The surface this binder covers is made almost entirely of loops. They present tyrosine rings, arginines, a few acidic side chains and several glycines and prolines, with one more tyrosine supplied by a strand. The target is a DUF3304 domain-containing protein from Pseudoduganella, and the sequence may represent just one domain of it.

Target sequence: MMAHCLSACAIAESAQLNTYNASIGIVNHTNRYIYATRVGSDAGGHAARYSAGIANMCCVTLPLQWHSGLSLMVQWDMPEGTRHIWKKKEVIVEKYGKPGSVYLHFFPNDEVRIVVTDWVGGSLKHPIQPPDEPSN

The binder is a helical minibinder of 80 residues that meets the target with its second and third helices and the loop between them.

Starting binder: MKEFFRKVREFKKEVLKTSKDLMEEAGISEKEFKKFFKDQLKDFLEEAPDIPPRLRAQVFQEAFGFKFGILVEKRLAARQ

Predicted complex (target, then binder):
Amino acid sequence: MMAHCLSACAIAESAQLNTYNASIGIVNHTNRYIYATRVGSDAGGHAARYSAGIANMCCVTLPLQWHSGLSLMVQWDMPEGTRHIWKKKEVIVEKYGKPGSVYLHFFPNDEVRIVVTDWVGGSLKHPIQPPDEPSN
Amino acid sequence: MKEFFRKVREFKKEVLKTSKDLMEEAGISEKEFKKFFKDQLKDFLEEAPDIPPRLRAQVFQEAFGFKFGILVEKRLAARQ
């Protein structure tokens, strides 16, 4: 009886060593305020239009090694005045070579991209160029 | 609304004071900074109705910091 319990515990411990907890940042490429976001946990990051927050929201669990088909359920809220408008989408995580922070990139027409990087959202070295407010 | 603008005025002064050397390195004049700040505030006020009043100053400060940081980084890169 006890030997079977120990085997199950060892398997669970090994699985935990294959993942890490990633900080969450968001980058807003839209002309709308993002009041709150969620990714597998109750993150709460916000960003003004054409802007970003830092990756200081905890946390989403990711594999140490990326695999094809890796996805996360993303929810975000774009209010109109006092009315909250929640949106939801299953989003593929783009390939990453090493662990890093998760950055959610929100684009017009409810398009969402997810990249993993140590570069903050305003850096020119970030995999996706920072938001650029359209002329007019 | 009085509190928002008071916080924004104090923030403007603090950014100008603490970023003086960086602005000189990037080639950003005080006149240019003031115009950039004014334009960003004007833009933010269009978005403000969608933001709870208690958060407006914080959201503006975060958004301004991000956008000003990009301006500085681009200017430094262009001066290479």

Every structure and outcome here is a computer prediction, untested by experiment. Each variant is built on and compared with the best design so far, called the parent.

We begin with Asp43 to Tyr and Gln58 to Phe. The binder's Asp43 forms a salt bridge and a backbone hydrogen bond with the target's Arg49, though it also lies near the like-charged Glu133. Gln58, in the third helix, only grazes the target's His46. The predicted verdict is a large impairment, with no reliable placement on the target. Two aromatic rings may be too bulky at these polar sites, but neither can be singled out.

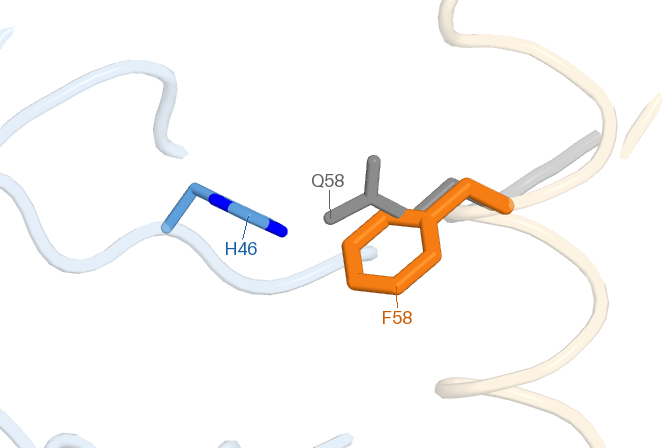
Gln58 to Phe near the target's His46, overlaid on the parent's pose, with the old side chain in gray, the new one in orange and target residues in blue. Here and below, any dashes link polar atoms that lie close in one sampled model; the text follows the consensus of the predictions, so the two can differ.

The next variant combines Asp43 to Pro, Ile51 to Thr, Glu62 to Arg and Phe66 to Trp. Besides Asp43's link to the target's Arg49, this involves Ile51, which rests on the target's Tyr33, and Glu62, which hydrogen-bonds to its His46. Phe66 nestles among the target's Ser51, Ala52, Gly121, Gly122 and Pro131. With these changes the binder is expected to bind far more loosely, and no convincing complex emerges. Proline in a helix, a smaller loop residue, a reversed charge and a larger ring are all plausible causes.

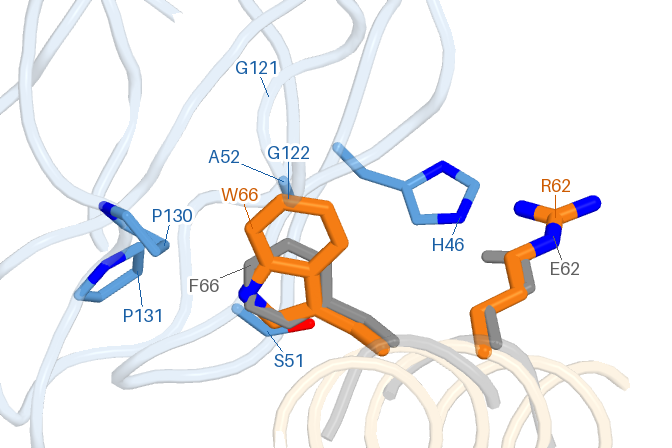
Phe66 to Trp and Glu62 to Arg on the parent's pose, with target residues including His46, Ser51, Ala52 and Pro131.

Now take Glu47 to Asp, Leu55 to Ile, Ala63 to Trp and Glu73 to Asp. Glu47 lies against the target's Tyr33, Ala48 and Arg49, bonding to the backbone of the last, while Glu73 touches the target's Leu124 and bonds to its backbone. Leu55 brushes the target's Tyr33 and Tyr35, and Ala63 its Ala48 and Ser51. Predicted affinity drops sharply, and the binding position is uncertain. The shorter acids may not reach their backbone partners, or tryptophan may not fit where alanine did.

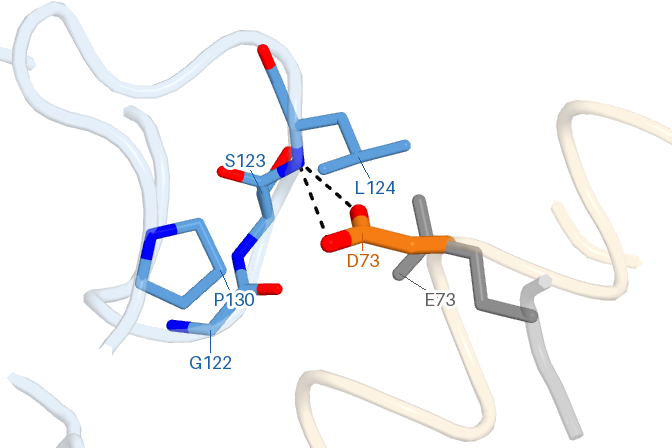
Glu73 to Asp beside the target's Gly122, Ser123, Leu124 and Pro130.

Ile70 to Val alters a third-helix residue that sits on the target's Gly122 and Pro130. For modelled binding, the substitution is beneficial. Valine keeps both contacts, and the binder's Lys74 gains a salt bridge to the target's Asp132. Trimming one carbon may let the helix settle more comfortably against these loops. This variant becomes the parent.

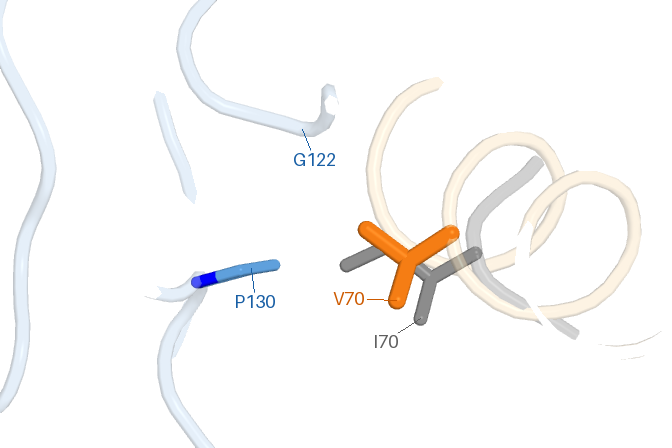
Ile70 to Val with the target's Gly122 and Pro130.

On that background come Asp43 to Asn, Glu47 to Ile, Ala63 to Ser and Lys74 to Arg. Both acids engage the target's Arg49, Ala63 is just within reach of its Ala48 and Ser51, and Lys74 touches its Leu124 while pairing with Asp132. The prediction for this set is an improvement.

Asn43 gives up the bonds to the target's Arg49 and lies against its Glu133, now without a clash of charges. Ile47 loses the backbone bond but covers the same residues as glutamate did, with a hydrocarbon side chain that should suit a tyrosine ring and an alanine. Ser63 adds a hydrogen bond to the target's Ser51, Arg74 keeps lysine's contacts, and the binder's Phe44 now meets the target's Ala48. The credit cannot be divided, and all four substitutions carry forward.

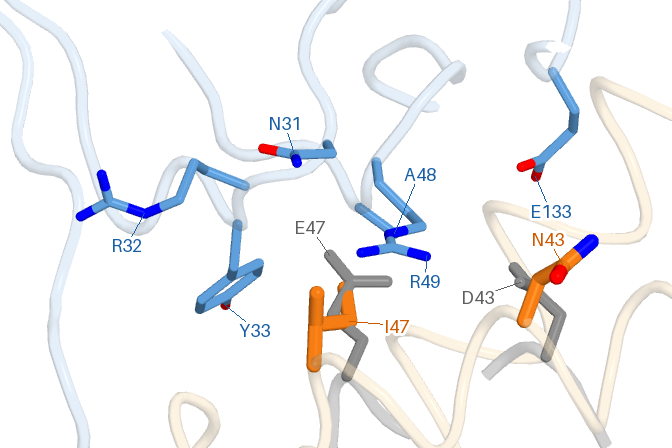
Glu47 to Ile and Asp43 to Asn, with target residues including Tyr33, Ala48, Arg49 and Glu133.

Two further second-helix substitutions are Glu46 to Gln and Ala48 to Leu. Glu46 has a salt bridge with the target's Arg49, whereas the binder's Ala48 makes no lasting contact. Once both are in place, the binder is predicted to hold the target more tightly. Gln46 hydrogen-bonds to the same arginine, and Ile47 extends its contact to the target's Arg32. Leu48 stays out of the interface, so any contribution is presumably indirect. The contacts do not fully explain the gain, but the pair joins the parent.

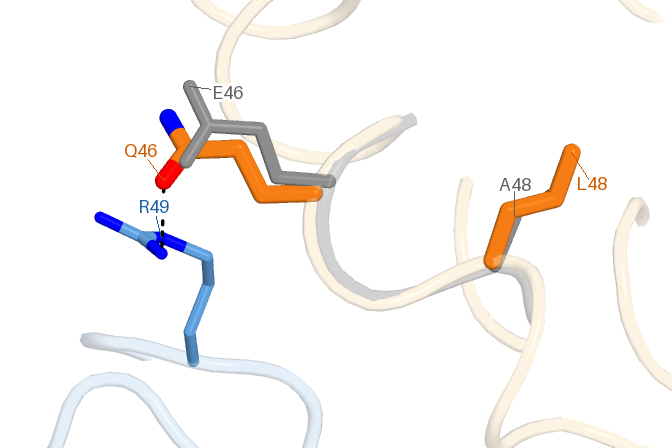
Glu46 to Gln and the binder's Ala48 to Leu, with the target's Arg49.

Val59 to Met and Val70 to Leu enlarge two third-helix residues. Val59 rests on the target's Tyr33 and Ala48, and Val70 on its Gly122 and Pro130. Computed affinity falls steeply. The binder adopts a different pose, with Met59 against the target's Ala52, Val120 and Gly122, and Leu70 without a stable partner. Either longer side chain may be a poor fit for the original arrangement.

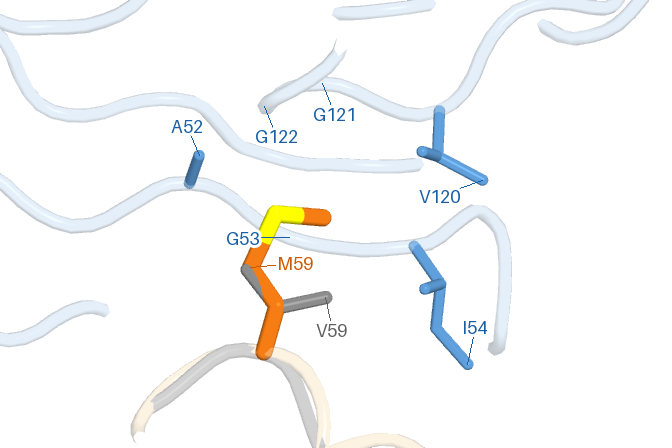
Val59 to Met with the two designs superimposed, showing target residues including Ala52, Val120 and Gly122.

Phe66 to Leu and Lys67 to Leu change neighbors in the same helix. Phe66 occupies its site between the target's Ser51 and Pro131. Lys67 lies along the target's Tyr50, bonds to the Arg49 backbone and pairs with Glu133. The pair is predicted to be highly detrimental, leaving no dependable binding pose. Leucine offers neither a flat ring nor a charged tip, and either loss could matter.

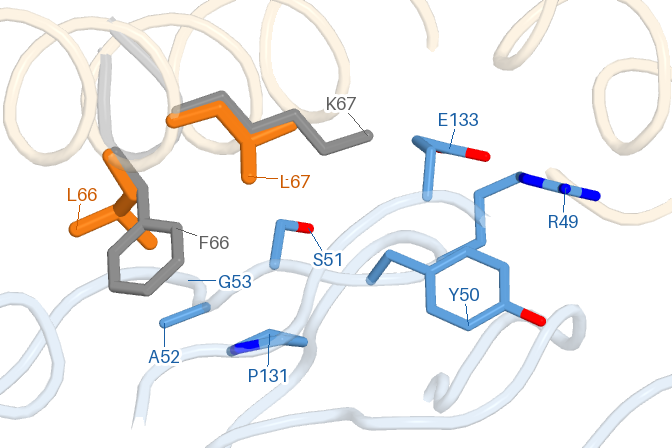
Phe66 to Leu and Lys67 to Leu on the parent's pose, with target residues including Arg49, Tyr50, Pro131 and Glu133.

Another variant brings together Ile47 to Gln, Pro49 to Asn, Asp50 to Asn and Leu55 to Tyr. Ile47 spans the target's Arg32, Tyr33, Ala48 and Arg49. Asp50 touches the target's Tyr33, Pro79 and Glu80 and bonds to its Gly81 backbone. Pro49 skims that glycine, and Leu55 skims the target's Tyr33 and Tyr35. The forecast is a major impairment.

Tyr55 gains contact with the target's Tyr35, Gln47 bonds to its Arg49 backbone, and Asn49 stays marginal. Asn50 keeps the bond to the target's Gly81. However, positions 47 and 50 both lose the target's Tyr33, along with Arg32 and Glu80 respectively, which may outweigh the additions.

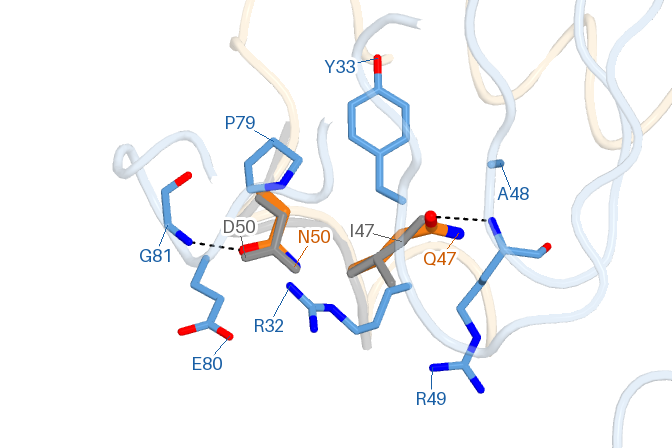
Asp50 to Asn and Ile47 to Gln, with target residues including Tyr33, Arg49, Pro79 and Gly81.

Asp50 to Leu changes only the residue at the end of the second helix that bonds to the target's Gly81. The resulting binder is expected to bind much more weakly. Leu50 finds no consistent contact and the pose shifts, separating the binder's Asn43, Ile47 and Val59 from the target's Glu133, Arg32 and Tyr33, respectively. Leucine is close to aspartate in shape, so the polar end of the side chain probably matters.

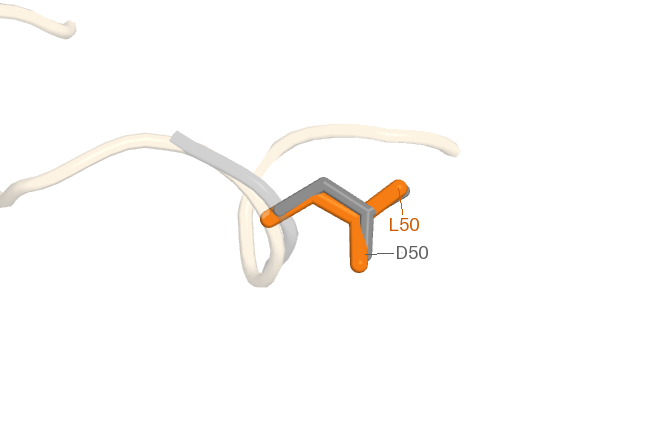
Asp50 to Leu with the two designs superimposed.

Next are Lys7 to Glu, Gln46 to Glu, Ile47 to Glu and Arg54 to Phe. Lys7 and Arg54 have no regular target contact, Gln46 bonds to the target's Arg49, and Ile47 covers the patch around its Tyr33. Under these substitutions, predicted affinity moves downward.

The restored glutamates recover their salt bridge and backbone bond with the target's Arg49, and Asn43 adds a backbone bond there too. Yet position 47 leaves the target's Arg32 and Tyr33, Asp50 also leaves that tyrosine, and Phe44 leaves the target's Ala48. Packing here appears more valuable than extra bonds to the arginine, although Glu7 and Phe54, still out of contact, could act indirectly.

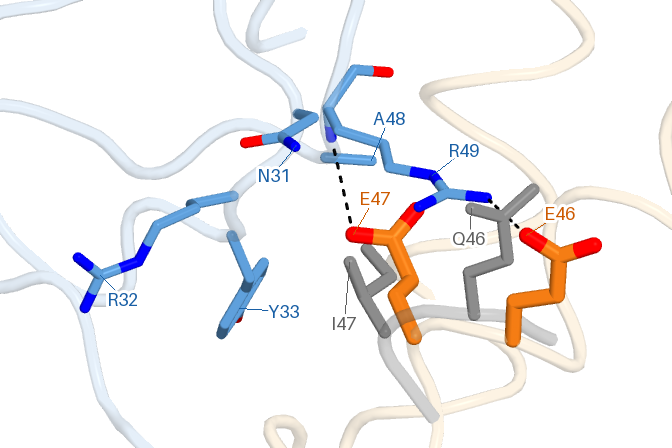
Ile47 to Glu and Gln46 to Glu, with target residues including Arg32, Tyr33, Ala48 and Arg49.

Ile47 to Asp is then paired with Pro52 to Lys. Ile47 lies on the target's Tyr33 patch, and Pro52, in the connecting loop, rests on its Tyr35. The model finds this severely detrimental to binding and cannot place the binder with confidence. Both changes put a charge where hydrocarbon met a ring, and losing proline may also loosen the loop.

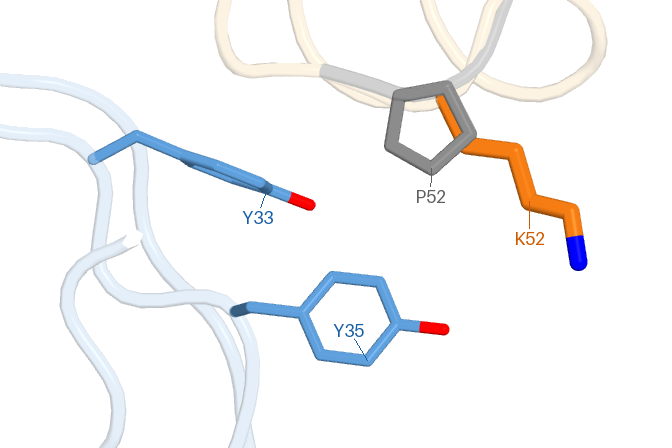
Pro52 to Lys on the parent's pose, with the target's Tyr33 and Tyr35.

Ile51 to Trp changes the adjacent loop residue, which leans on the target's Tyr33. A large impairment is predicted, with no trustworthy pose. The binder's Ile47, Asp50 and Val59 already gather around that tyrosine, so there may be no room for tryptophan.

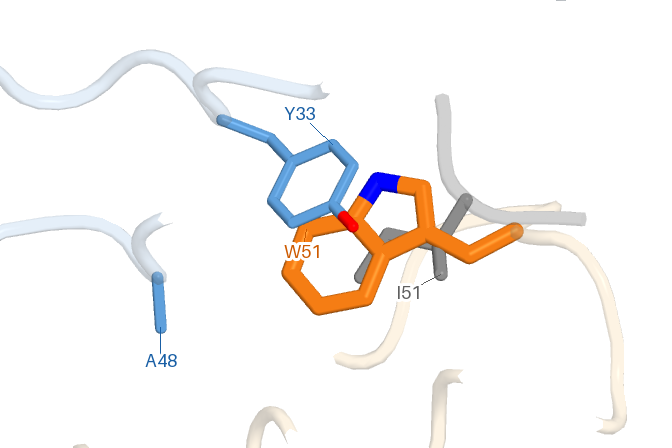
Ile51 to Trp with the target's Tyr33 and Ala48.

In Asp50 to Glu with Glu62 to Arg, one substitution lengthens the acid bonded to the target's Gly81. The other reverses the charge of a residue that bonds to the target's His46 and touches its Ile54. This variant is predicted to bind far less tightly. Both hydrogen bonds disappear. Glu50 only grazes the target's Tyr33 and Pro79, Arg62 only grazes its Gly53 and Ile54, and Ile47 loses the target's Arg32. Keeping the charge at position 50 may not suffice if the length is off, though Arg62 could be responsible too.

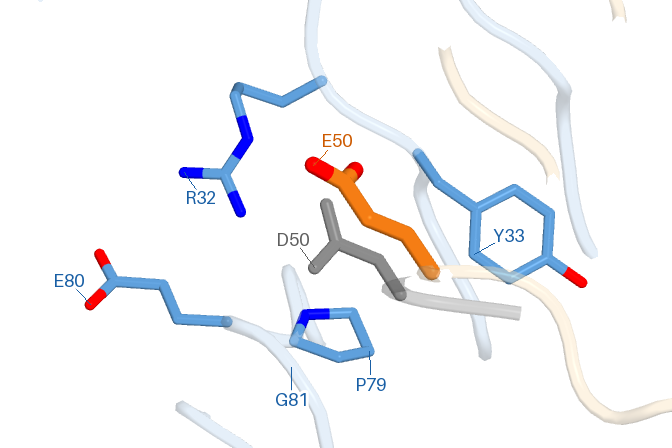
Asp50 to Glu with the target's Arg32, Tyr33, Pro79, Glu80 and Gly81.

Asp50 to Gly removes the side chain that lies against the target's Tyr33, Pro79 and Glu80. Modelled affinity declines greatly, and no clear pose is found. As with leucine, a single change here is enough, suggesting that aspartate helps anchor this end of the helix.

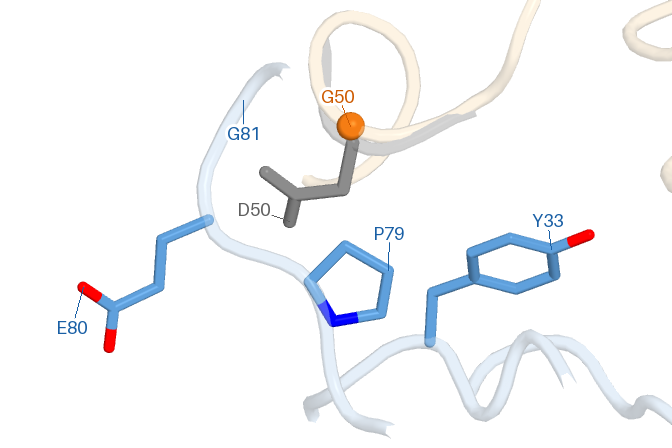
Asp50 to Gly on the parent's pose, with the target's Tyr33, Pro79, Glu80 and Gly81.

Val70 to Ala shrinks the side chain facing the target's Gly122 and Pro130. For predicted binding, it is strongly detrimental. Ala70 loses steady contact, Phe66 leaves the target's Gly121, and Glu73 loses the target's Ser123 and its bond to the Leu124 backbone. Valine seems large enough to support these neighboring contacts while fitting better than isoleucine.

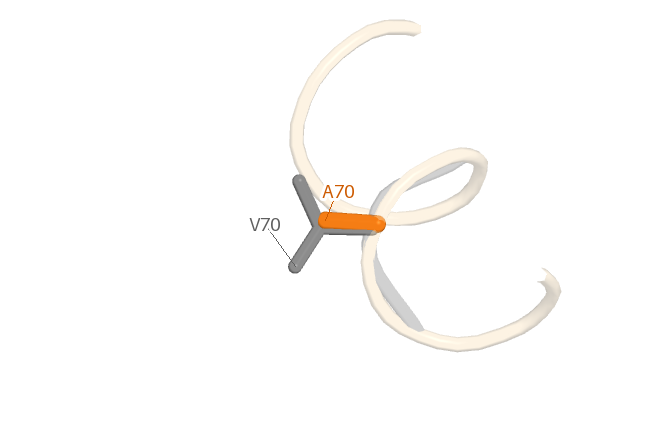
Val70 to Ala with the two designs superimposed.

The best design overall therefore carries Asp43 to Asn, Glu46 to Gln, Glu47 to Ile, Ala48 to Leu, Ala63 to Ser, Ile70 to Val and Lys74 to Arg. It is predicted to bind far better than the starting design, with a confidently modelled interface.

Final binder: MKEFFRKVREFKKEVLKTSKDLMEEAGISEKEFKKFFKDQLKNFLQILPDIPPRLRAQVFQESFGFKFGVLVERRLAARQ

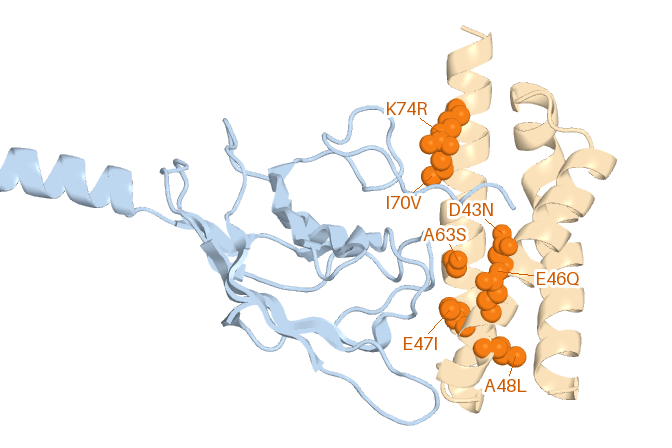
The final complex, with the target in pale blue, the binder in pale orange and side chains that differ from the start as orange spheres.

Around the target's Tyr33 and Tyr35, the predictions favor compact nonpolar side chains: the binder's Ile47, Ile51, Pro52 and Val59. Beside them, they favor Asp50 bonding to the target's Gly81 backbone. Near the target's Arg49 and Glu133, the preferred design uses neutral amides at binder positions 43 and 46.

Along the third helix, the predictions favor Val70 on the target's Gly122 and Pro130, with Phe66 in the neighboring site. Polar residues complete this face: Glu62, Ser63, Lys67, Glu73 and Arg74 pair with the target's His46, Ser51, Glu133, Leu124 backbone and Asp132, respectively.

The clearest things to avoid, each shown by a single substitution, are leucine or glycine at binder position 50, tryptophan at 51 and alanine at 70. Evidence from combined changes also argues against polar side chains at 47, arginine at 62 and replacing Phe66. Overall, the predictions favor side chains sized closely to these loops over added bulk or extra bonds to the target's Arg49.